# Nanobody mutations at the surface of an Mth938-like protein

The modelled nanobody covered a helix of a bacterial Mth938-like domain-containing protein, together with an adjoining strand and loop. This surface mixed hydrophobic and aromatic side chains with charged ones. All structures and binding effects described here, however plausible, were computed rather than measured.

Target sequence: MRPGPETGPAACYGGLMHIDSYEFGHIVIDGKSYRQDLLIWPGRILSDWWRAEGHLLQIVDVYEALAANPQVLVVGMGQPGRMQVDPALAAHLKDQGVELIALPTREACQFINRLEGKRRLAAALHLTC

Starting nanobody sequence: DVQLQASGGGSVQAGGSLRLSCVASQNVSSFGTIGWYRQVPGSQRERVALILFGTPYYAGSVEGRFTISRDNAKNSIYLQMNNLKPEDSAVYYCRAFRGDIYWGQGTQVTVSS

Computed backbone of the complex, before any changes:
């Protein structure tokens, strides 16, 4: 049982999301504009998401998304891709059987759209450098 | 439903200390994460300190100055803030996660130079 979705009426249907566009510092998802880093899991987009270290993604930064039991975590590393995944997080994902896909954010967004509806996914997106 | 009540904010001179408290309506050890965020008007909330399964994590800007702790008997978490700086001025919120995200009401911290 999930809390009510953070969606407007046009996007209020069963859980797939679509990334409409991405450019440096700006992403549009299901018609909504975001200008800050995002943590995403099935049914939820967390837009007040902030990491303790801006270029290091740690397990504490993504715990809420991992608690949703995704099959894959897609990491947008920023553009051109300076954010790193903490080796401890990568090891944890491997131990839990969660596939890690880390790409520069434009490529990560394209990958998310190809996977949506096929895999239970979560995403951590850094929008800038 | 989870209810969180934050308190302990106030005004202090730079270099001073404050201790924030957050009382939960349920056992604080039952949350996957619990901790403190802060917000300056016009900015997004930022994570200050968080406990994940008993391990504390801190924003770099507060590491060494702030200490988060948990008292399971009182269903509370605390943020001890030492050597406060004007840039620490913000509304502080406690936040917990267990299947959903729960926010407390804010408590204002003002640090004057």
């Amino acid at each position: 049982m999930r809390p009510g979705p953070e969606t407007g009426p046009a996007a209020c249907y069963g859980g797939l999301m679509h990334i409409d566009s991405y450019e440096f510092g700006h992403i549009v998802i299901d018609g909504k504009s975001y200008r800050q880093d995002l943590l995403i899991w099935p049914g939820r987009i967390l837009s007040d998401w902030w990491r303790a270290e801006g270029h290091l993604l740690q397990i504490v930064d993504v715990y809420e998304a991992l608690a949703a039991n995704p099959q894959v975590l897609v990491v947008g590393m920023g553009q051109p891709g300076r954010m790193q995944v903490d080796p401890a997080l990568a090891a944890h994902l491997k131990d839990q059987g969660v596939e890690l896909i880390a790409l520069p954010t434009r490529e990560a967004c394209q990958f998310i759209n190809r996977l949506e509806g096929k895999r239970r996914l979560a995403a951590a997106l850094h929008l800038t450098c | 439903d989870v209810q969180l009540q934050a308190s302990g904010g106030g005004s202090v001179q730079a270099g001073g200390s404050l201790r924030l408290s957050c009382v939960a309506s349920q056992n604080v050890s039952s949350f996957g994460t619990i901790g403190w965020y802060r917000q300056v008007p016009g900015s997004q909330r930022e994570r200050v300190a968080l406990i994940l399964f008993g391990t504390p994590y801190y924003a770099g800007s507060v590491e060494g100055r702030f200490t988060i702790s948990r008292d399971n008997a009182k269903n509370s978490i605390y943020l001890q803030m030492n050597n406060l700086k004007p840039e620490d001025s913000a509304v502080y919120y406690c936040r917990a996660f267990r299947g959903d995200i729960y926010w407390g009401q804010g408590t204002q911290v003002t640090v004057s130079s």

Residues were numbered sequentially along each chain, without an antibody numbering scheme. Each variant carried one binder mutation and was compared with the reference, the best design up to that point, initially the starting nanobody.

## The CDR loops and the target helix

A59W replaced a CDR2 alanine that only grazed the target's Ala52. Under this mutation, predicted affinity went down. No reliable pose emerged, possibly because the edge of the interface had no room for an indole ring.

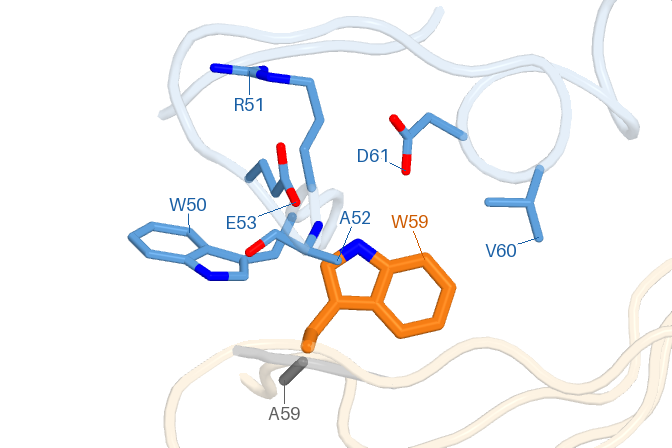
A59W overlaid on the reference pose, with the old side chain gray, the new one orange, and target residues including Trp50, Ala52 and Asp61 blue. Dashes in these pictures mark polar contacts in a single prediction; some don't hold up in repeat predictions, and the text doesn't count them.

F97N changed a CDR3 phenylalanine that lay against Tyr63, Glu64 and Ala67 of the target helix. The variant lost much of its predicted affinity and could not be placed with confidence. A small polar amide was probably a poor substitute for a broad nonpolar ring.

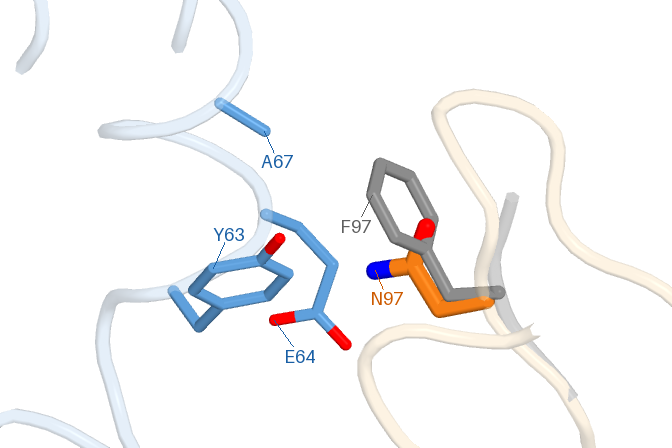
F97N overlaid on the reference pose, with target Tyr63, Glu64 and Ala67.

G32I added a side chain to a CDR1 glycine that made marginal contact with target Tyr63. Judged against the reference, the modelled hold on the target was looser. The pose was uncertain; a branched residue may have crowded the site or restricted a backbone that needed glycine's flexibility.

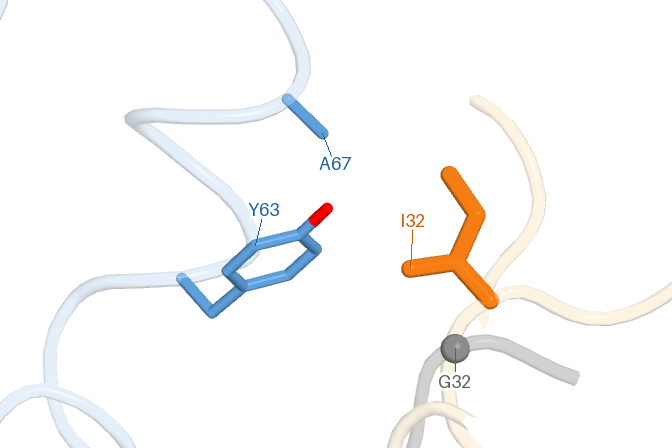
G32I with target Tyr63 and Ala67.

L52Y altered a CDR2 leucine nestled against target Ile59, Val60 and Tyr63. With this mutation, computed affinity fell, and no dependable binding arrangement was found. The longer, rigid tyrosine presumably matched this hydrophobic patch less well than leucine.

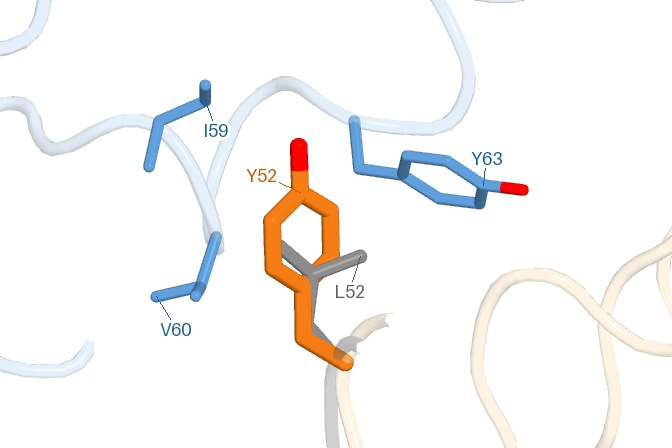
L52Y with target Ile59, Val60 and Tyr63.

F97L substituted an aliphatic side chain for the ring covering target Tyr63, Glu64 and Ala67. The variant lost predicted affinity, and its orientation remained unresolved. Hydrophobicity alone apparently could not replace the flat face of phenylalanine.

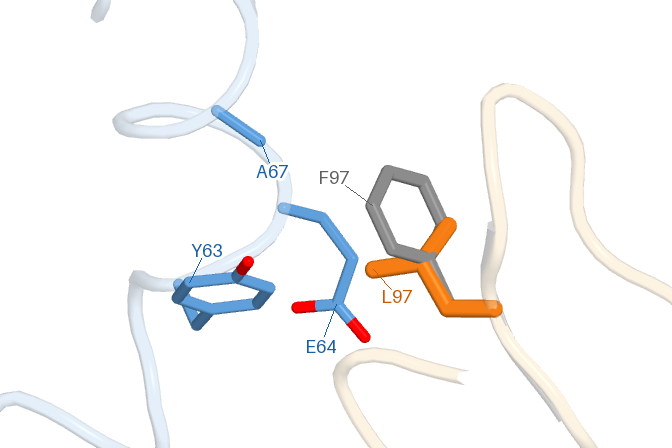
F97L overlaid on the reference pose, with target Tyr63, Glu64 and Ala67.

F97W enlarged the same ring over the same stretch of helix. Relative to the reference, the predicted hold was weaker, again without a trustworthy pose. Tryptophan preserved aromatic character, so size and shape seemed to matter too.

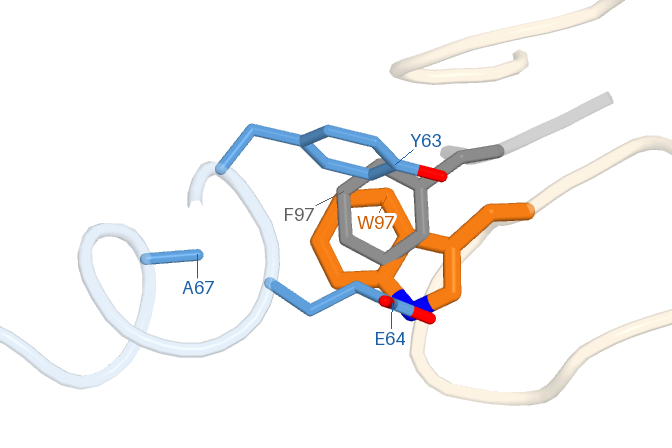
F97W with target Tyr63, Glu64 and Ala67.

L52A shortened the leucine that contacted target Ile59, Val60 and Tyr63. Under this mutation, modelled affinity dropped and the placement became uncertain. A methyl group probably left the patch underfilled, which, together with the tyrosine result, suggested a preference for intermediate size.

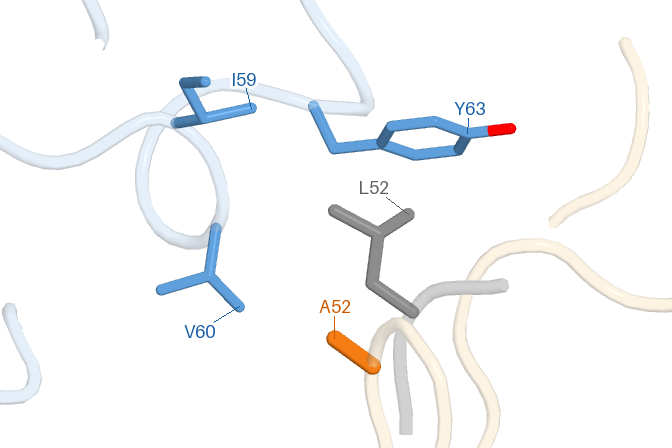
L52A with target Ile59, Val60 and Tyr63.

R95Y replaced the CDR3 arginine that formed a salt bridge with target Glu64. The variant gave up predicted affinity, and no convincing complex was obtained. Neutral tyrosine could not supply the complementary charge, a likely cause of the decline. The starting design was still the reference.

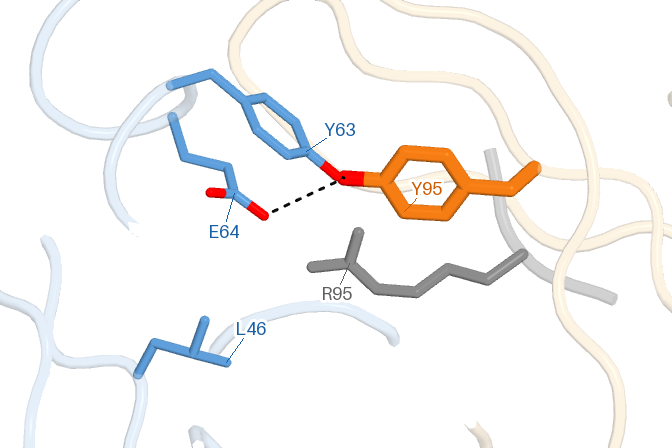
R95Y with target Leu46, Tyr63 and Glu64.

## The target's Tyr63 and Val60 patch

T33A trimmed a CDR1 threonine that rested on target Tyr63. Judged against the reference, the predicted hold was firmer, and the mutation was carried forward. Ala33 still touched Tyr63, while the binder's Leu50 gained packing against that tyrosine and its Arg95 gained a hydrogen bond to it. The binder's Phe53 lost its contact there. The smaller side chain may have let Tyr63 settle more favorably among its neighbors.

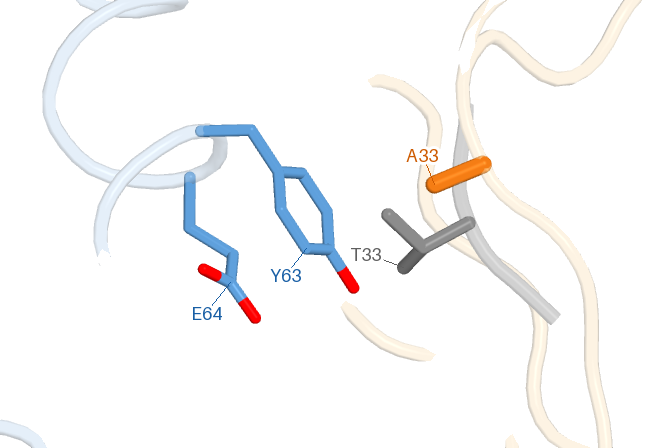
T33A with target Tyr63 and Glu64.

F97Y, made on the T33A reference, added a hydroxyl to the ring lying on target Tyr63, Glu64 and Ala67. Under this mutation, computed affinity fell sharply. No pose was secure enough to show why, although the hydroxyl may have clashed or been buried without a partner.

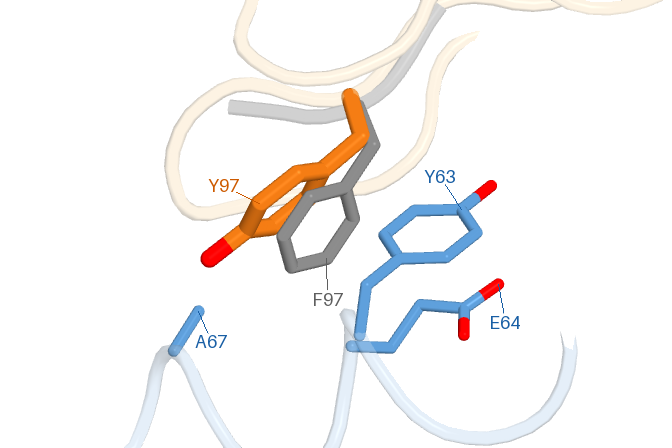
F97Y overlaid on the reference pose, with target Tyr63, Glu64 and Ala67.

F97E put a carboxylate in place of that ring and its helix contacts. The variant suffered a large loss of predicted affinity and lacked a well-defined pose. Besides removing the nonpolar face, it probably brought a negative charge close to target Glu64.

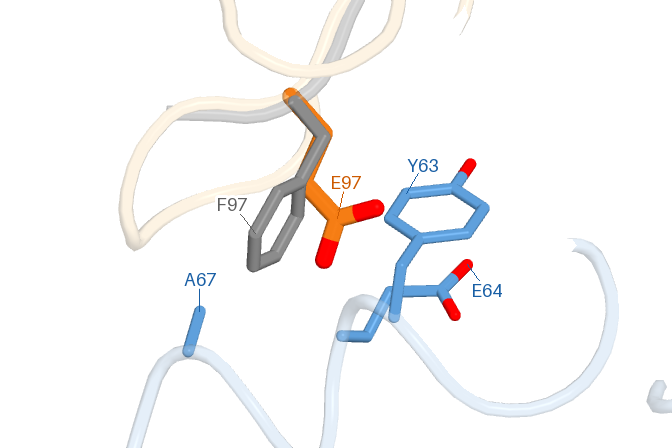
F97E overlaid on the reference pose, with target Tyr63, Glu64 and Ala67.

L52P introduced proline where leucine met target Ile59, Val60 and Tyr63. Compared with the reference, the modelled hold was far looser, with no credible placement. Proline lacked leucine's reach and may also have distorted the CDR2 backbone.

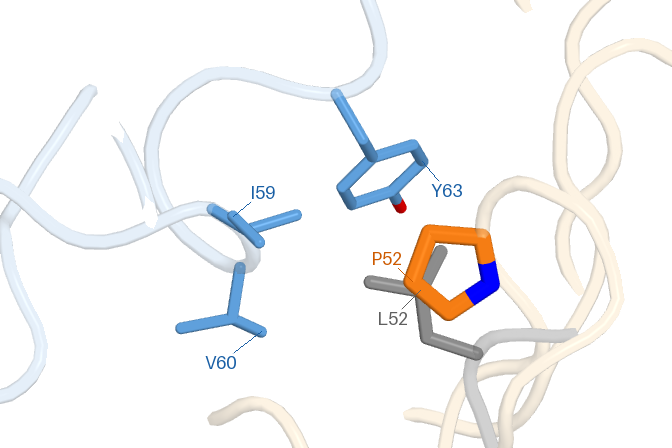
L52P with target Ile59, Val60 and Tyr63.

Y57H exchanged a CDR2 tyrosine that leaned on target Val60. With this mutation, predicted affinity went up, and the reference now carried T33A and Y57H. The smaller ring of His57 also leaned on Val60, so the contacts did not explain the gain.

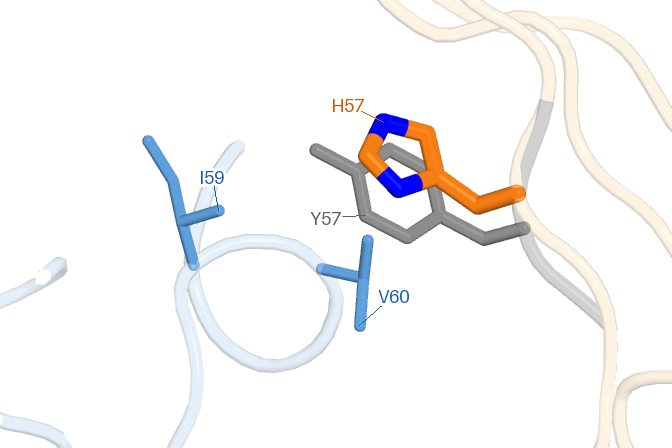
Y57H with target Ile59 and Val60.

## The target strand and the flanking helices

I101T changed a CDR3 isoleucine that packed against Leu46 of the target strand. The variant lost a great deal of computed affinity. The pose shifted, and Thr101 left Leu46 and merely brushed target Glu64. The hydrophobic pairing had probably helped fix the nanobody's orientation, a role that the shorter, polar threonine could not fill.

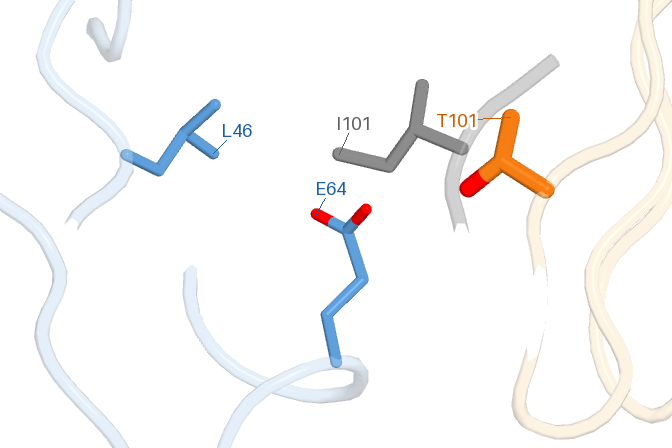
I101T with target Leu46 and Glu64.

F97V placed a small branched residue where phenylalanine spanned target Tyr63, Glu64 and Ala67. Against the reference, the predicted hold was much weaker, and the binding mode was unresolved. Valine was likely too short to cover the site, consistent with a close fit to phenylalanine.

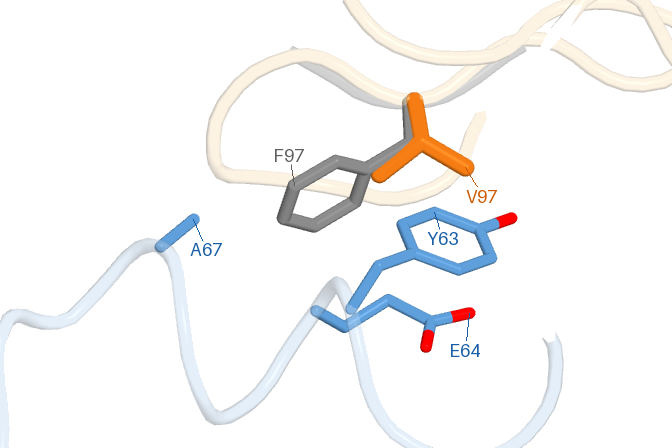
F97V overlaid on the reference pose, with target Tyr63, Glu64 and Ala67.

D100R reversed the charge of a CDR3 aspartate that formed a salt bridge with Arg44 of the target strand. Under this mutation, modelled affinity went down. Arg100 made only a glancing contact with target Pro5, which apparently did not compensate for the missing ion pair.

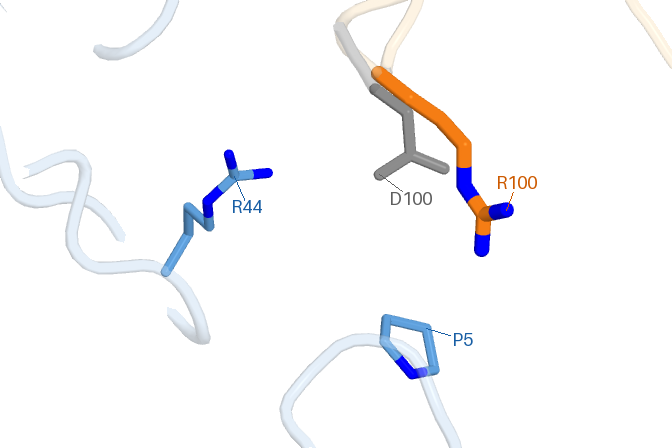
D100R with target Pro5 and Arg44.

F53W enlarged a CDR2 phenylalanine that had no steady target contact in the current reference. The variant gained predicted affinity and became the reference, retaining T33A and Y57H. Trp53 packed against target Ile59 and against His92 on another helix. The larger indole probably reached surface that phenylalanine had left uncovered.

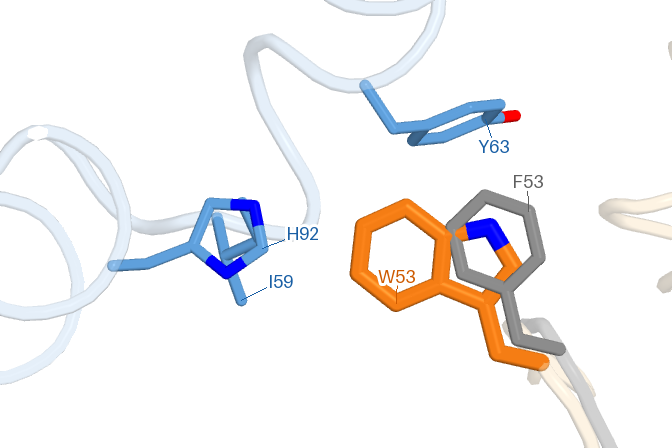
F53W with target Ile59, Tyr63 and His92.

D100I put a hydrophobic residue in place of the aspartate paired with target Arg44. Judged against the reference, the computed hold was far looser. Ile100 scarcely reached Arg44, and a packing contact gained between binder Leu52 and target Ile59 did not offset the change. Since both positive and neutral replacements fared poorly, loss of the salt bridge was the likeliest shared cause.

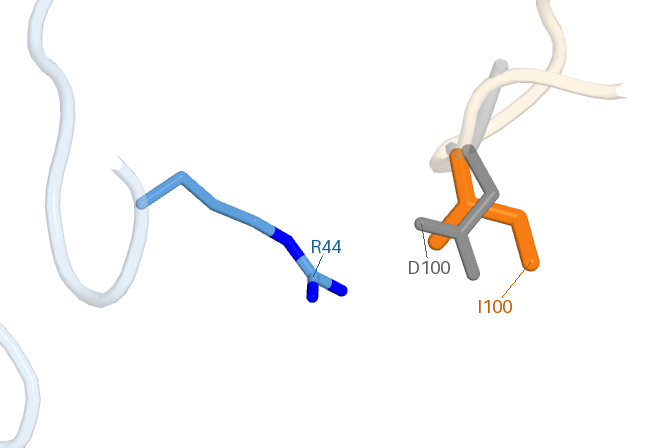
D100I with target Arg44.

## The assembled interface

The best design combined T33A, Y57H and F53W. It was predicted to bind far better than the starting nanobody, and its interface was modelled with confidence.

Final nanobody sequence: DVQLQASGGGSVQAGGSLRLSCVASQNVSSFGAIGWYRQVPGSQRERVALILWGTPHYAGSVEGRFTISRDNAKNSIYLQMNNLKPEDSAVYYCRAFRGDIYWGQGTQVTVSS

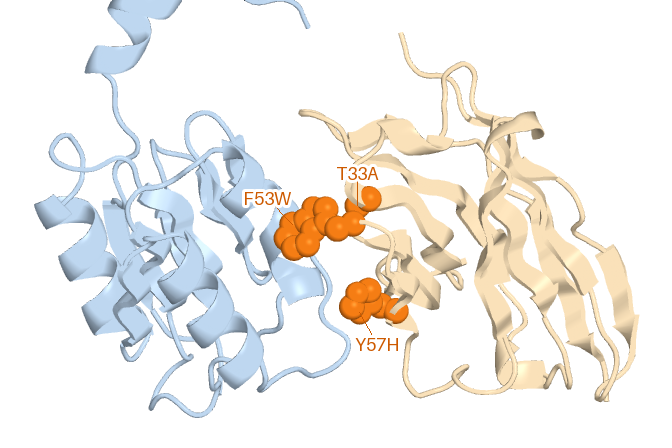
The whole final complex, with the target pale blue, the binder pale orange, and side chains that differ from the start as orange spheres.

The predictions favored closely fitted nonpolar side chains along the target helix. The binder needed phenylalanine at position 97, over target Tyr63, Glu64 and Ala67, and leucine at 52, against target Val60 and Tyr63. Around this core, the preferred binder residues were a small alanine at 33 beside target Tyr63, histidine at 57 on target Val60, and a large tryptophan at 53 reaching target Ile59 and His92. On the strand, target Leu46 called for a hydrophobic partner such as binder Ile101.

The predictions also favored complementary charges, with binder Arg95 paired to target Glu64 and binder Asp100 to target Arg44. In the framework, Arg47 formed a salt bridge with target Asp61 and a hydrogen bond to the backbone of target Val60, and joined binder Glu46 against target Trp50. These framework residues were not varied, nor was binder Leu50 on target Val60 and Tyr63, so their importance remained untested.

The changes to avoid, according to the predictions, were breaking either CDR3 salt bridge, making binder position 101 small and polar, adding bulk at binder positions 32 and 59, and replacing Leu52 or Phe97, the latter even with a closely related aromatic residue.